Fitting a nanobody to a DUF600 domain

How does a binder grip a surface where acidic side chains sit among greasy ones? Burying a charge without a partner is costly, yet so is leaving hydrocarbon exposed to water. This is the problem posed by our target, a DUF600 domain-containing protein from Oceanospirillales. All structures and binding changes here are computed, not measured.

Target sequence: MNYSKDELMQCICESMADSLPSNWQSAYMQASISGNELDANFRYTDSETETEKPFQPDNCIAPMNAAKELQALMKAEGNTWNTVTVRITSDGKFEVFTQ

Starting nanobody: EVQLQESGGGLVQAGGSLRLSCAASGSRFSIYAMGWYRQAPGKQREVVAVILSTGSTKYVDSVKGRFTISRDNAKNTVYLQMNSLKPEDTAVYYCNVYSLFRREPLEWGKGTLVTVSS

Numbering runs sequentially along each chain, not by an antibody scheme. Substitutions are always in the nanobody, whose binding loops are CDR1, CDR2 and CDR3. Each trial alters the parent, the best design so far.

Q: Is serine in place of Leu52, in CDR2, predicted to improve on the parent?

A: No, it is a large step backward, and the parent stays. Leucine rests against Asp6 and Glu7 on a target helix. With serine, no reliable binding pose emerges, so we can only infer that the lost bulk matters.

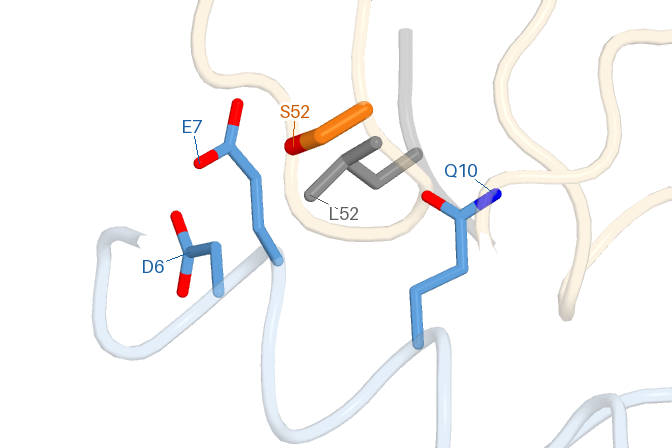
Serine in place of Leu52 near target Asp6, Glu7 and Gln10, with the old side chain gray, the new orange and target residues blue. Each close-up shows one of several predicted models, with close polar atoms joined by dashes; the text follows the consensus of the predictions, so the two can differ.

Q: Does glutamine in place of Arg28, in CDR1, improve predicted binding?

A: No, binding is on a par, and we keep the parent. Both side chains lean on target Trp24, a contact that appears not to need the charge.

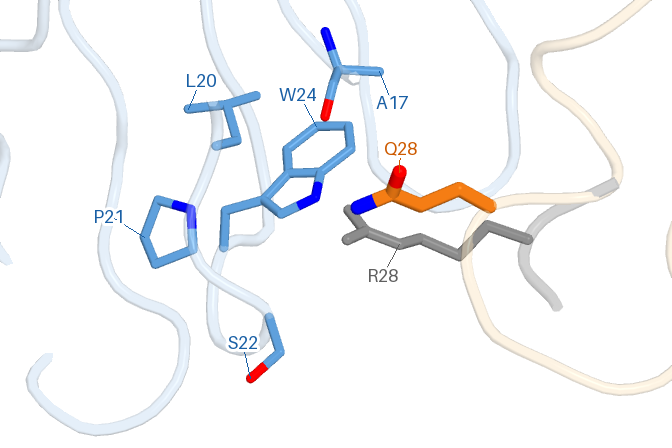
Glutamine in place of Arg28, near target Ala17, Leu20 and Trp24.

Q: What does aspartate in place of Tyr32, in CDR1, do to predicted affinity?

A: It leaves it about the same, so the parent stands. Tyrosine touches target Glu14 and hydrogen-bonds to Asp18, whereas aspartate only grazes Gln10. A new salt bridge from binder Arg28 to target Asp18 may compensate.

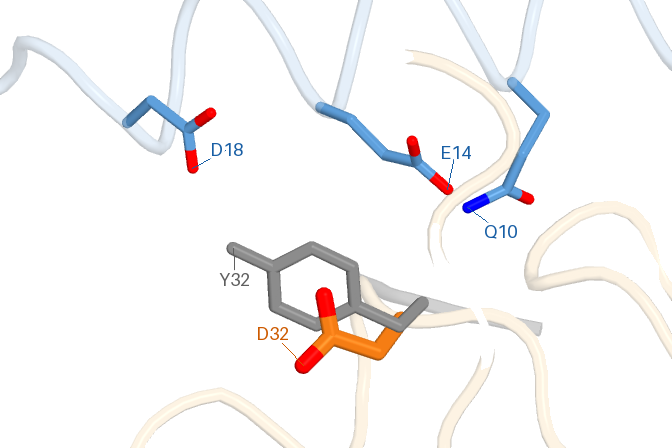
Aspartate in place of Tyr32, near target Gln10, Glu14 and Asp18.

Q: Is isoleucine in place of Leu100, in CDR3, expected to beat the parent?

A: Yes, and it becomes the parent. Isoleucine keeps leucine's side-chain contacts with target Tyr3, Glu7 and Gln10 and adds Cys11, though a backbone hydrogen bond to Tyr3 goes. Binder Ser27 and Ser30 also gain hydrogen bonds to the target backbone, so the benefit may lie in how the whole nanobody sits.

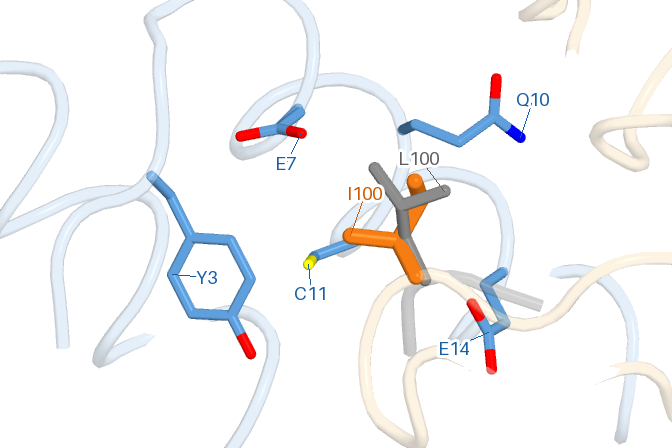
Isoleucine in place of Leu100, near target Tyr3, Glu7, Gln10 and Cys11.

Q: With lysine in place of Arg28, does modelled binding improve?

A: Yes, it improves, and lysine is carried forward. In this parent, arginine hydrogen-bonds to the backbone of target Ala17 and Leu20. Lysine keeps both bonds and also nestles against Leu20, perhaps because its smaller tip fits more closely.

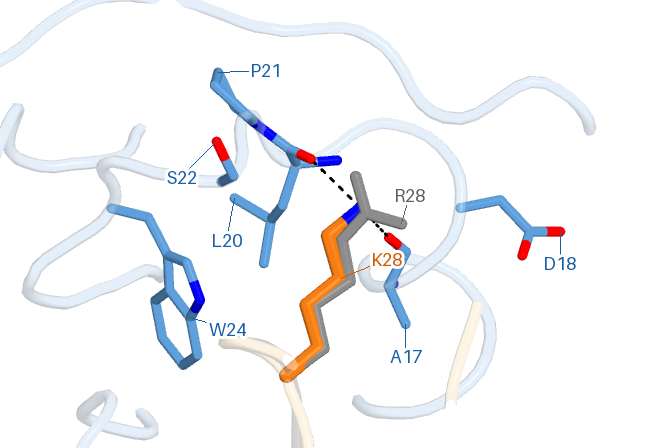
Lysine in place of Arg28, near target Ala17, Leu20 and Trp24.

Q: How does alanine in place of Ser53, in CDR2, affect predicted affinity?

A: It raises it, giving a new parent. Serine's side-chain hydrogen bond to target Gln10 disappears, the backbone one remains, and binder Lys58 gains contact with target Glu7. The hydroxyl may not repay the cost of shedding its water.

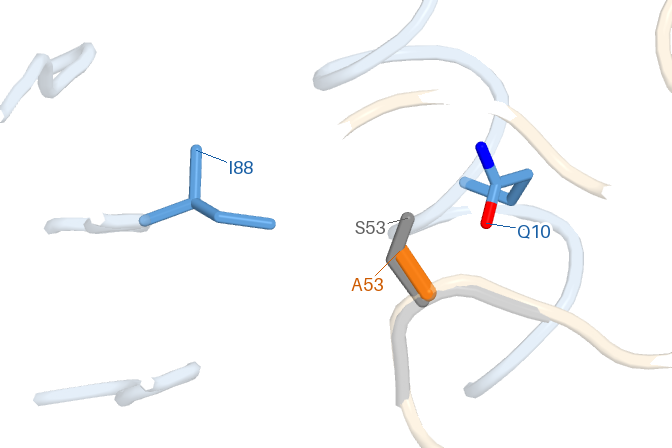
Alanine in place of Ser53, near target Gln10 and Ile88.

Q: Are isoleucine in place of Leu52 and leucine in place of Ser56 a predicted improvement?

A: No, this CDR2 pair is a large step backward and is dropped. Position 52 keeps target Asp6 and Gln10 but loses Glu7, while position 56 now offers hydrocarbon to the acidic Asp6. Either could hurt, and the trial cannot separate them.

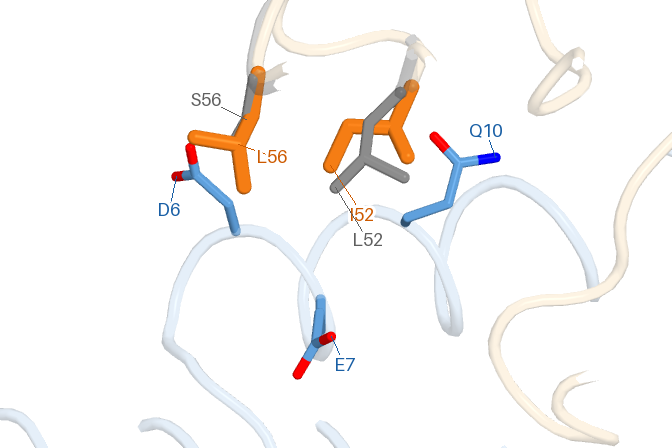
Isoleucine in place of Leu52 and leucine in place of Ser56, near target Asp6, Glu7 and Gln10.

Q: Do leucine in place of Ile31 and arginine in place of Tyr32 improve computed binding?

A: Yes, and both enter the parent. Leucine keeps isoleucine's contacts with target Cys13, Ala17 and Ile88 and also reaches Trp24. Arginine merely brushes Gln10 and Ala17, where tyrosine lay against Ala17. Fuller coverage of this greasy patch is a plausible reason, but neither substitution is tested alone.

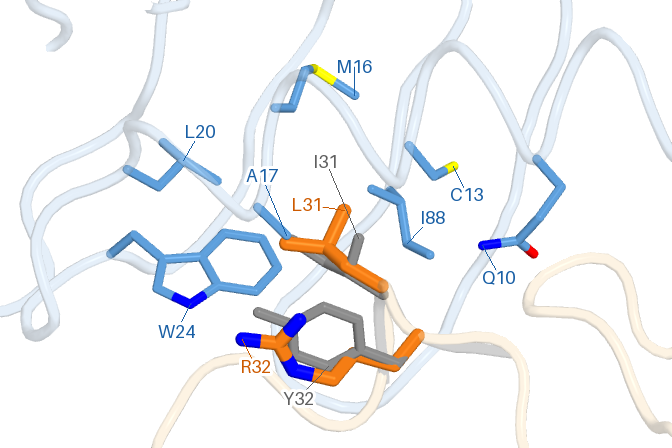
Leucine in place of Ile31 and arginine in place of Tyr32, near target Cys13, Ala17, Trp24 and Ile88.

Q: What does arginine in place of Ser30, in CDR1, do to expected affinity?

A: It reduces it sharply, so serine stays. Serine hydrogen-bonds to the backbone of target Thr89 and Ser90. Arginine instead lies along Ile88 and Gly92, bonding to the Gly92 backbone. The original bonds probably require a short side chain.

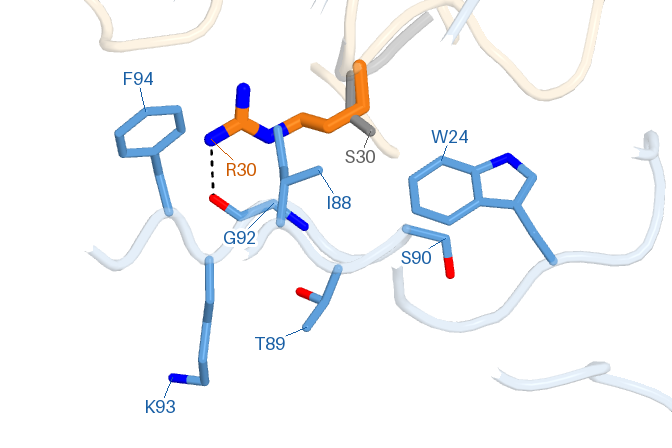
Arginine in place of Ser30, near target Ile88, Thr89, Ser90 and Gly92.

Q: Is proline in place of Ser99, in CDR3, predicted to surpass the parent?

A: No, it is a step backward and is discarded. Proline cannot donate serine's hydrogen bond to target Glu14, and neighboring Ile100 loses its own backbone bond there. Binder Arg32 and Ala33 engage Glu14 instead, apparently without making up the loss.

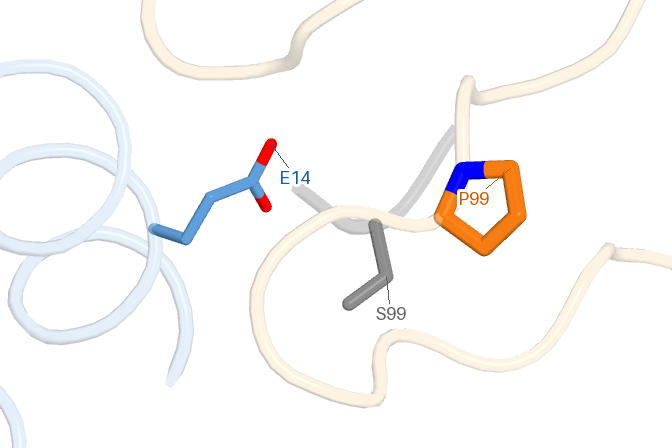
Proline in place of Ser99, near target Glu14.

Q: With leucine in place of Ala53 and lysine in place of Leu106, does predicted binding improve?

A: No, it declines, and neither is kept. Leu53 adds contacts with target Gln10, Cys13 and Phe94, but binder Leu52 loses Gln10 and Thr54 loses Met9, which suggests crowding. Position 106, in CDR3, has no lasting contact either way, though an indirect effect remains possible.

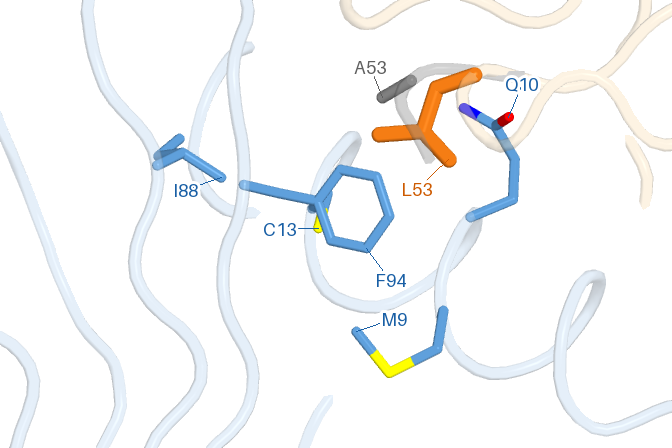
Leucine in place of Ala53, near target Gln10, Cys13 and Phe94.

Q: What does methionine in place of Leu52 do to modelled affinity?

A: It leaves it essentially alone, and leucine stays. Both cover target Asp6, Glu7 and Gln10, so a flexible nonpolar chain of similar size seems to serve equally well.

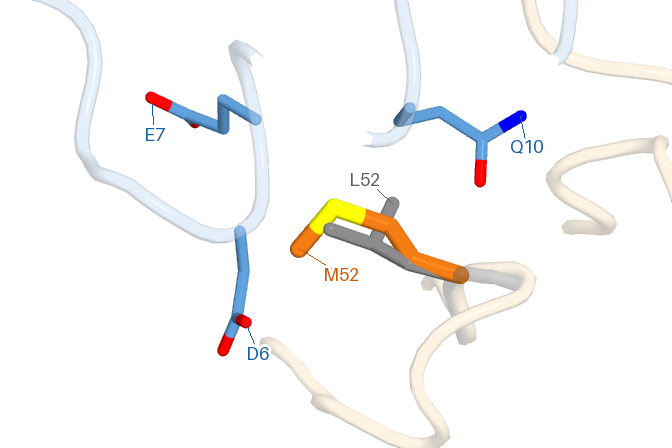
Methionine in place of Leu52, near target Asp6, Glu7 and Gln10.

Q: Is leucine in place of Lys28 a predicted improvement?

A: No, it is a large setback, and the parent holds. Leucine touches target Ala17 and Trp24 but cannot make lysine's hydrogen bonds to the Ala17 and Leu20 backbone. Binder Ser27 also lets go of target Ser22 and Trp24, suggesting that lysine steadies this stretch of CDR1.

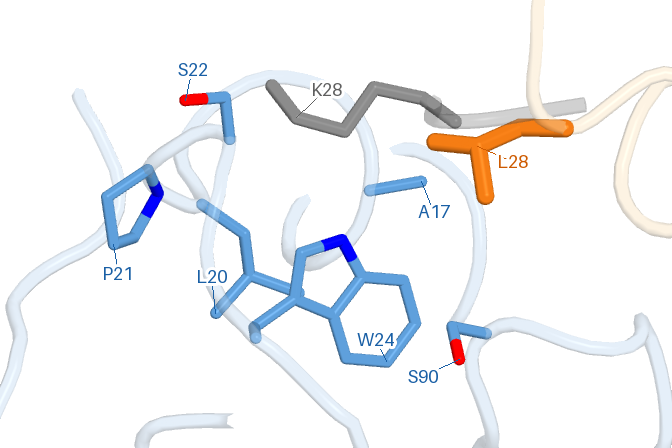
Leucine in place of Lys28, near target Ala17, Leu20 and Trp24.

Q: Does phenylalanine in place of Ile100 strengthen computed binding?

A: No, binding is on a par, so isoleucine remains. Phenylalanine gives up target Cys11 but gains contact and a backbone hydrogen bond with Tyr3. Leucine makes those same contacts, so they do not explain why it fared worse than isoleucine earlier.

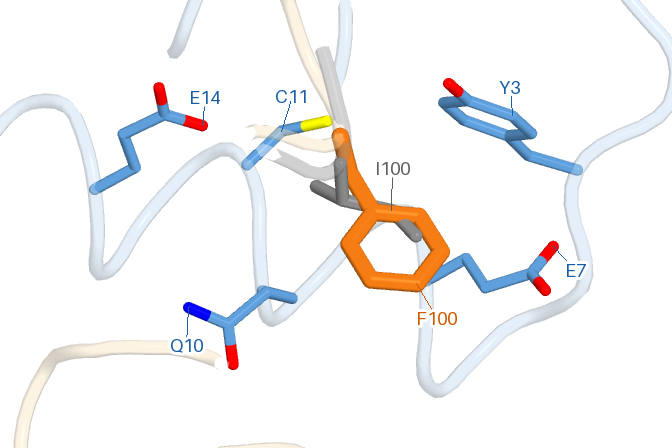
Phenylalanine in place of Ile100, near target Tyr3, Gln10 and Cys11.

Q: What do isoleucine in place of Leu31 and leucine in place of Ile100 do to predicted affinity?

A: They reduce it, and both reversions are dropped. Ile31 keeps leucine's contacts and adds target Met16, while Leu100 trades Cys11 for Tyr3. The decline agrees with the earlier preference at position 100, but the contacts cannot assign the blame.

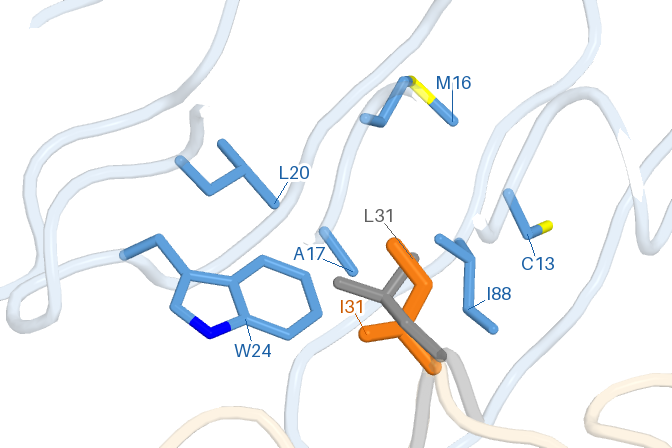
Isoleucine in place of Leu31, near target Cys13, Met16, Trp24 and Ile88.

Q: Is asparagine in place of Lys28 expected to improve on the parent?

A: No, it falls far behind, and lysine stays. Asparagine hydrogen-bonds to target Trp24 and the Ala17 backbone but misses Leu20, and binder Ser27 again loses its grip. Polarity alone seems insufficient without lysine's reach or charge.

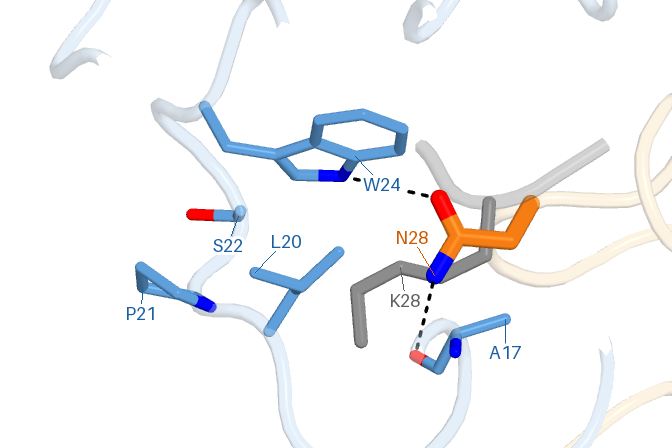
Asparagine in place of Lys28, near target Ala17, Leu20 and Trp24.

Q: Does asparagine in place of Ser27, in CDR1, improve predicted binding?

A: No, binding is comparable, and the parent is unchanged. Like serine, asparagine touches target Ser22 and bonds to its backbone. The bond to target Trp24 uses the binder's backbone and survives too.

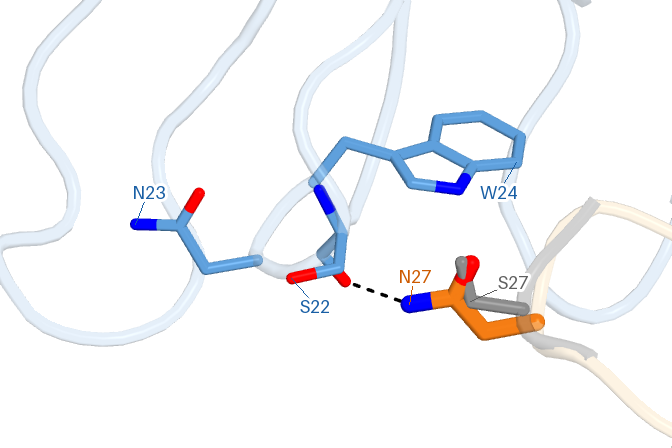
Asparagine in place of Ser27, near target Ser22 and Trp24.

Q: What does aspartate in place of Ser27 do to expected affinity?

A: It leaves it about level, so serine stays. Aspartate bonds to the side chain of target Ser22 instead of its backbone and keeps the Trp24 bond. Binder Lys28 loses its bond to target Ala17, with no apparent net cost.

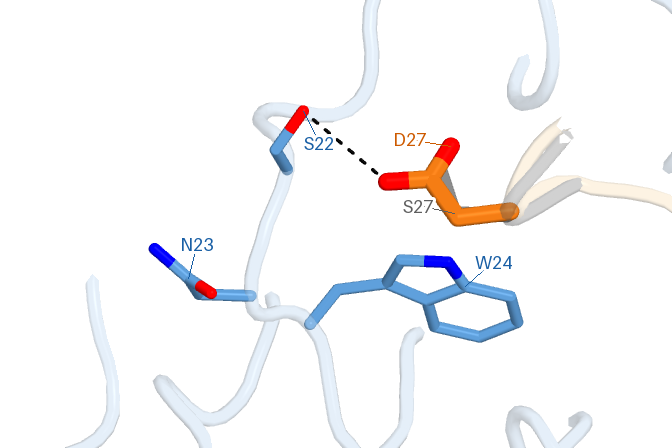
Aspartate in place of Ser27, near target Ser22 and Trp24.

The best design overall carries Lys28, Leu31, Arg32, Ala53 and Ile100. It is predicted to bind far better than the starting nanobody, through a confidently modelled interface.

Final nanobody: EVQLQESGGGLVQAGGSLRLSCAASGSKFSLRAMGWYRQAPGKQREVVAVILATGSTKYVDSVKGRFTISRDNAKNTVYLQMNSLKPEDTAVYYCNVYSIFRREPLEWGKGTLVTVSS

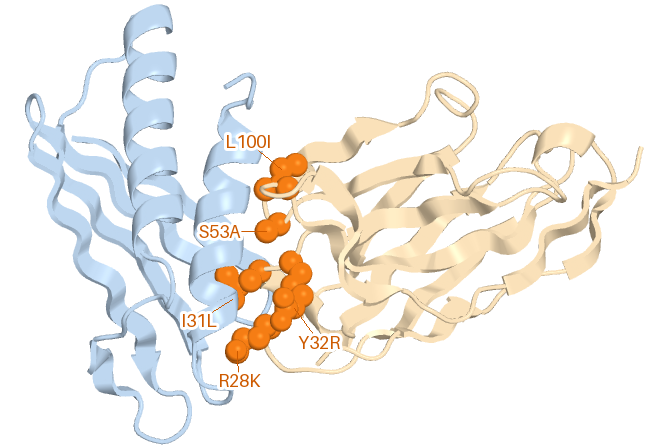
The final complex, with the target pale blue, the binder pale orange and side chains that differ from the start as orange spheres.

What, then, does this target want? In CDR1, the predictions favor lysine at 28 to reach the backbone of target Ala17 and Leu20, serine at 30 beside target Thr89 and Ser90, and a nonpolar side chain at 31 over the patch around target Trp24 and Ile88. Positions 27 and 32 look more forgiving. Along the target helix, they favor leucine or methionine at 52, a small alanine at 53, a hydrogen-bond donor at 99 for target Glu14, and isoleucine or phenylalanine at 100.

They disfavor leucine or asparagine at 28, arginine at 30, serine at 52 and proline at 99. Added bulk at 53 or 56 is also suspect, though tested only alongside other substitutions. In these predictions, extra contacts are no guarantee of tighter binding, especially when neighboring residues lose theirs.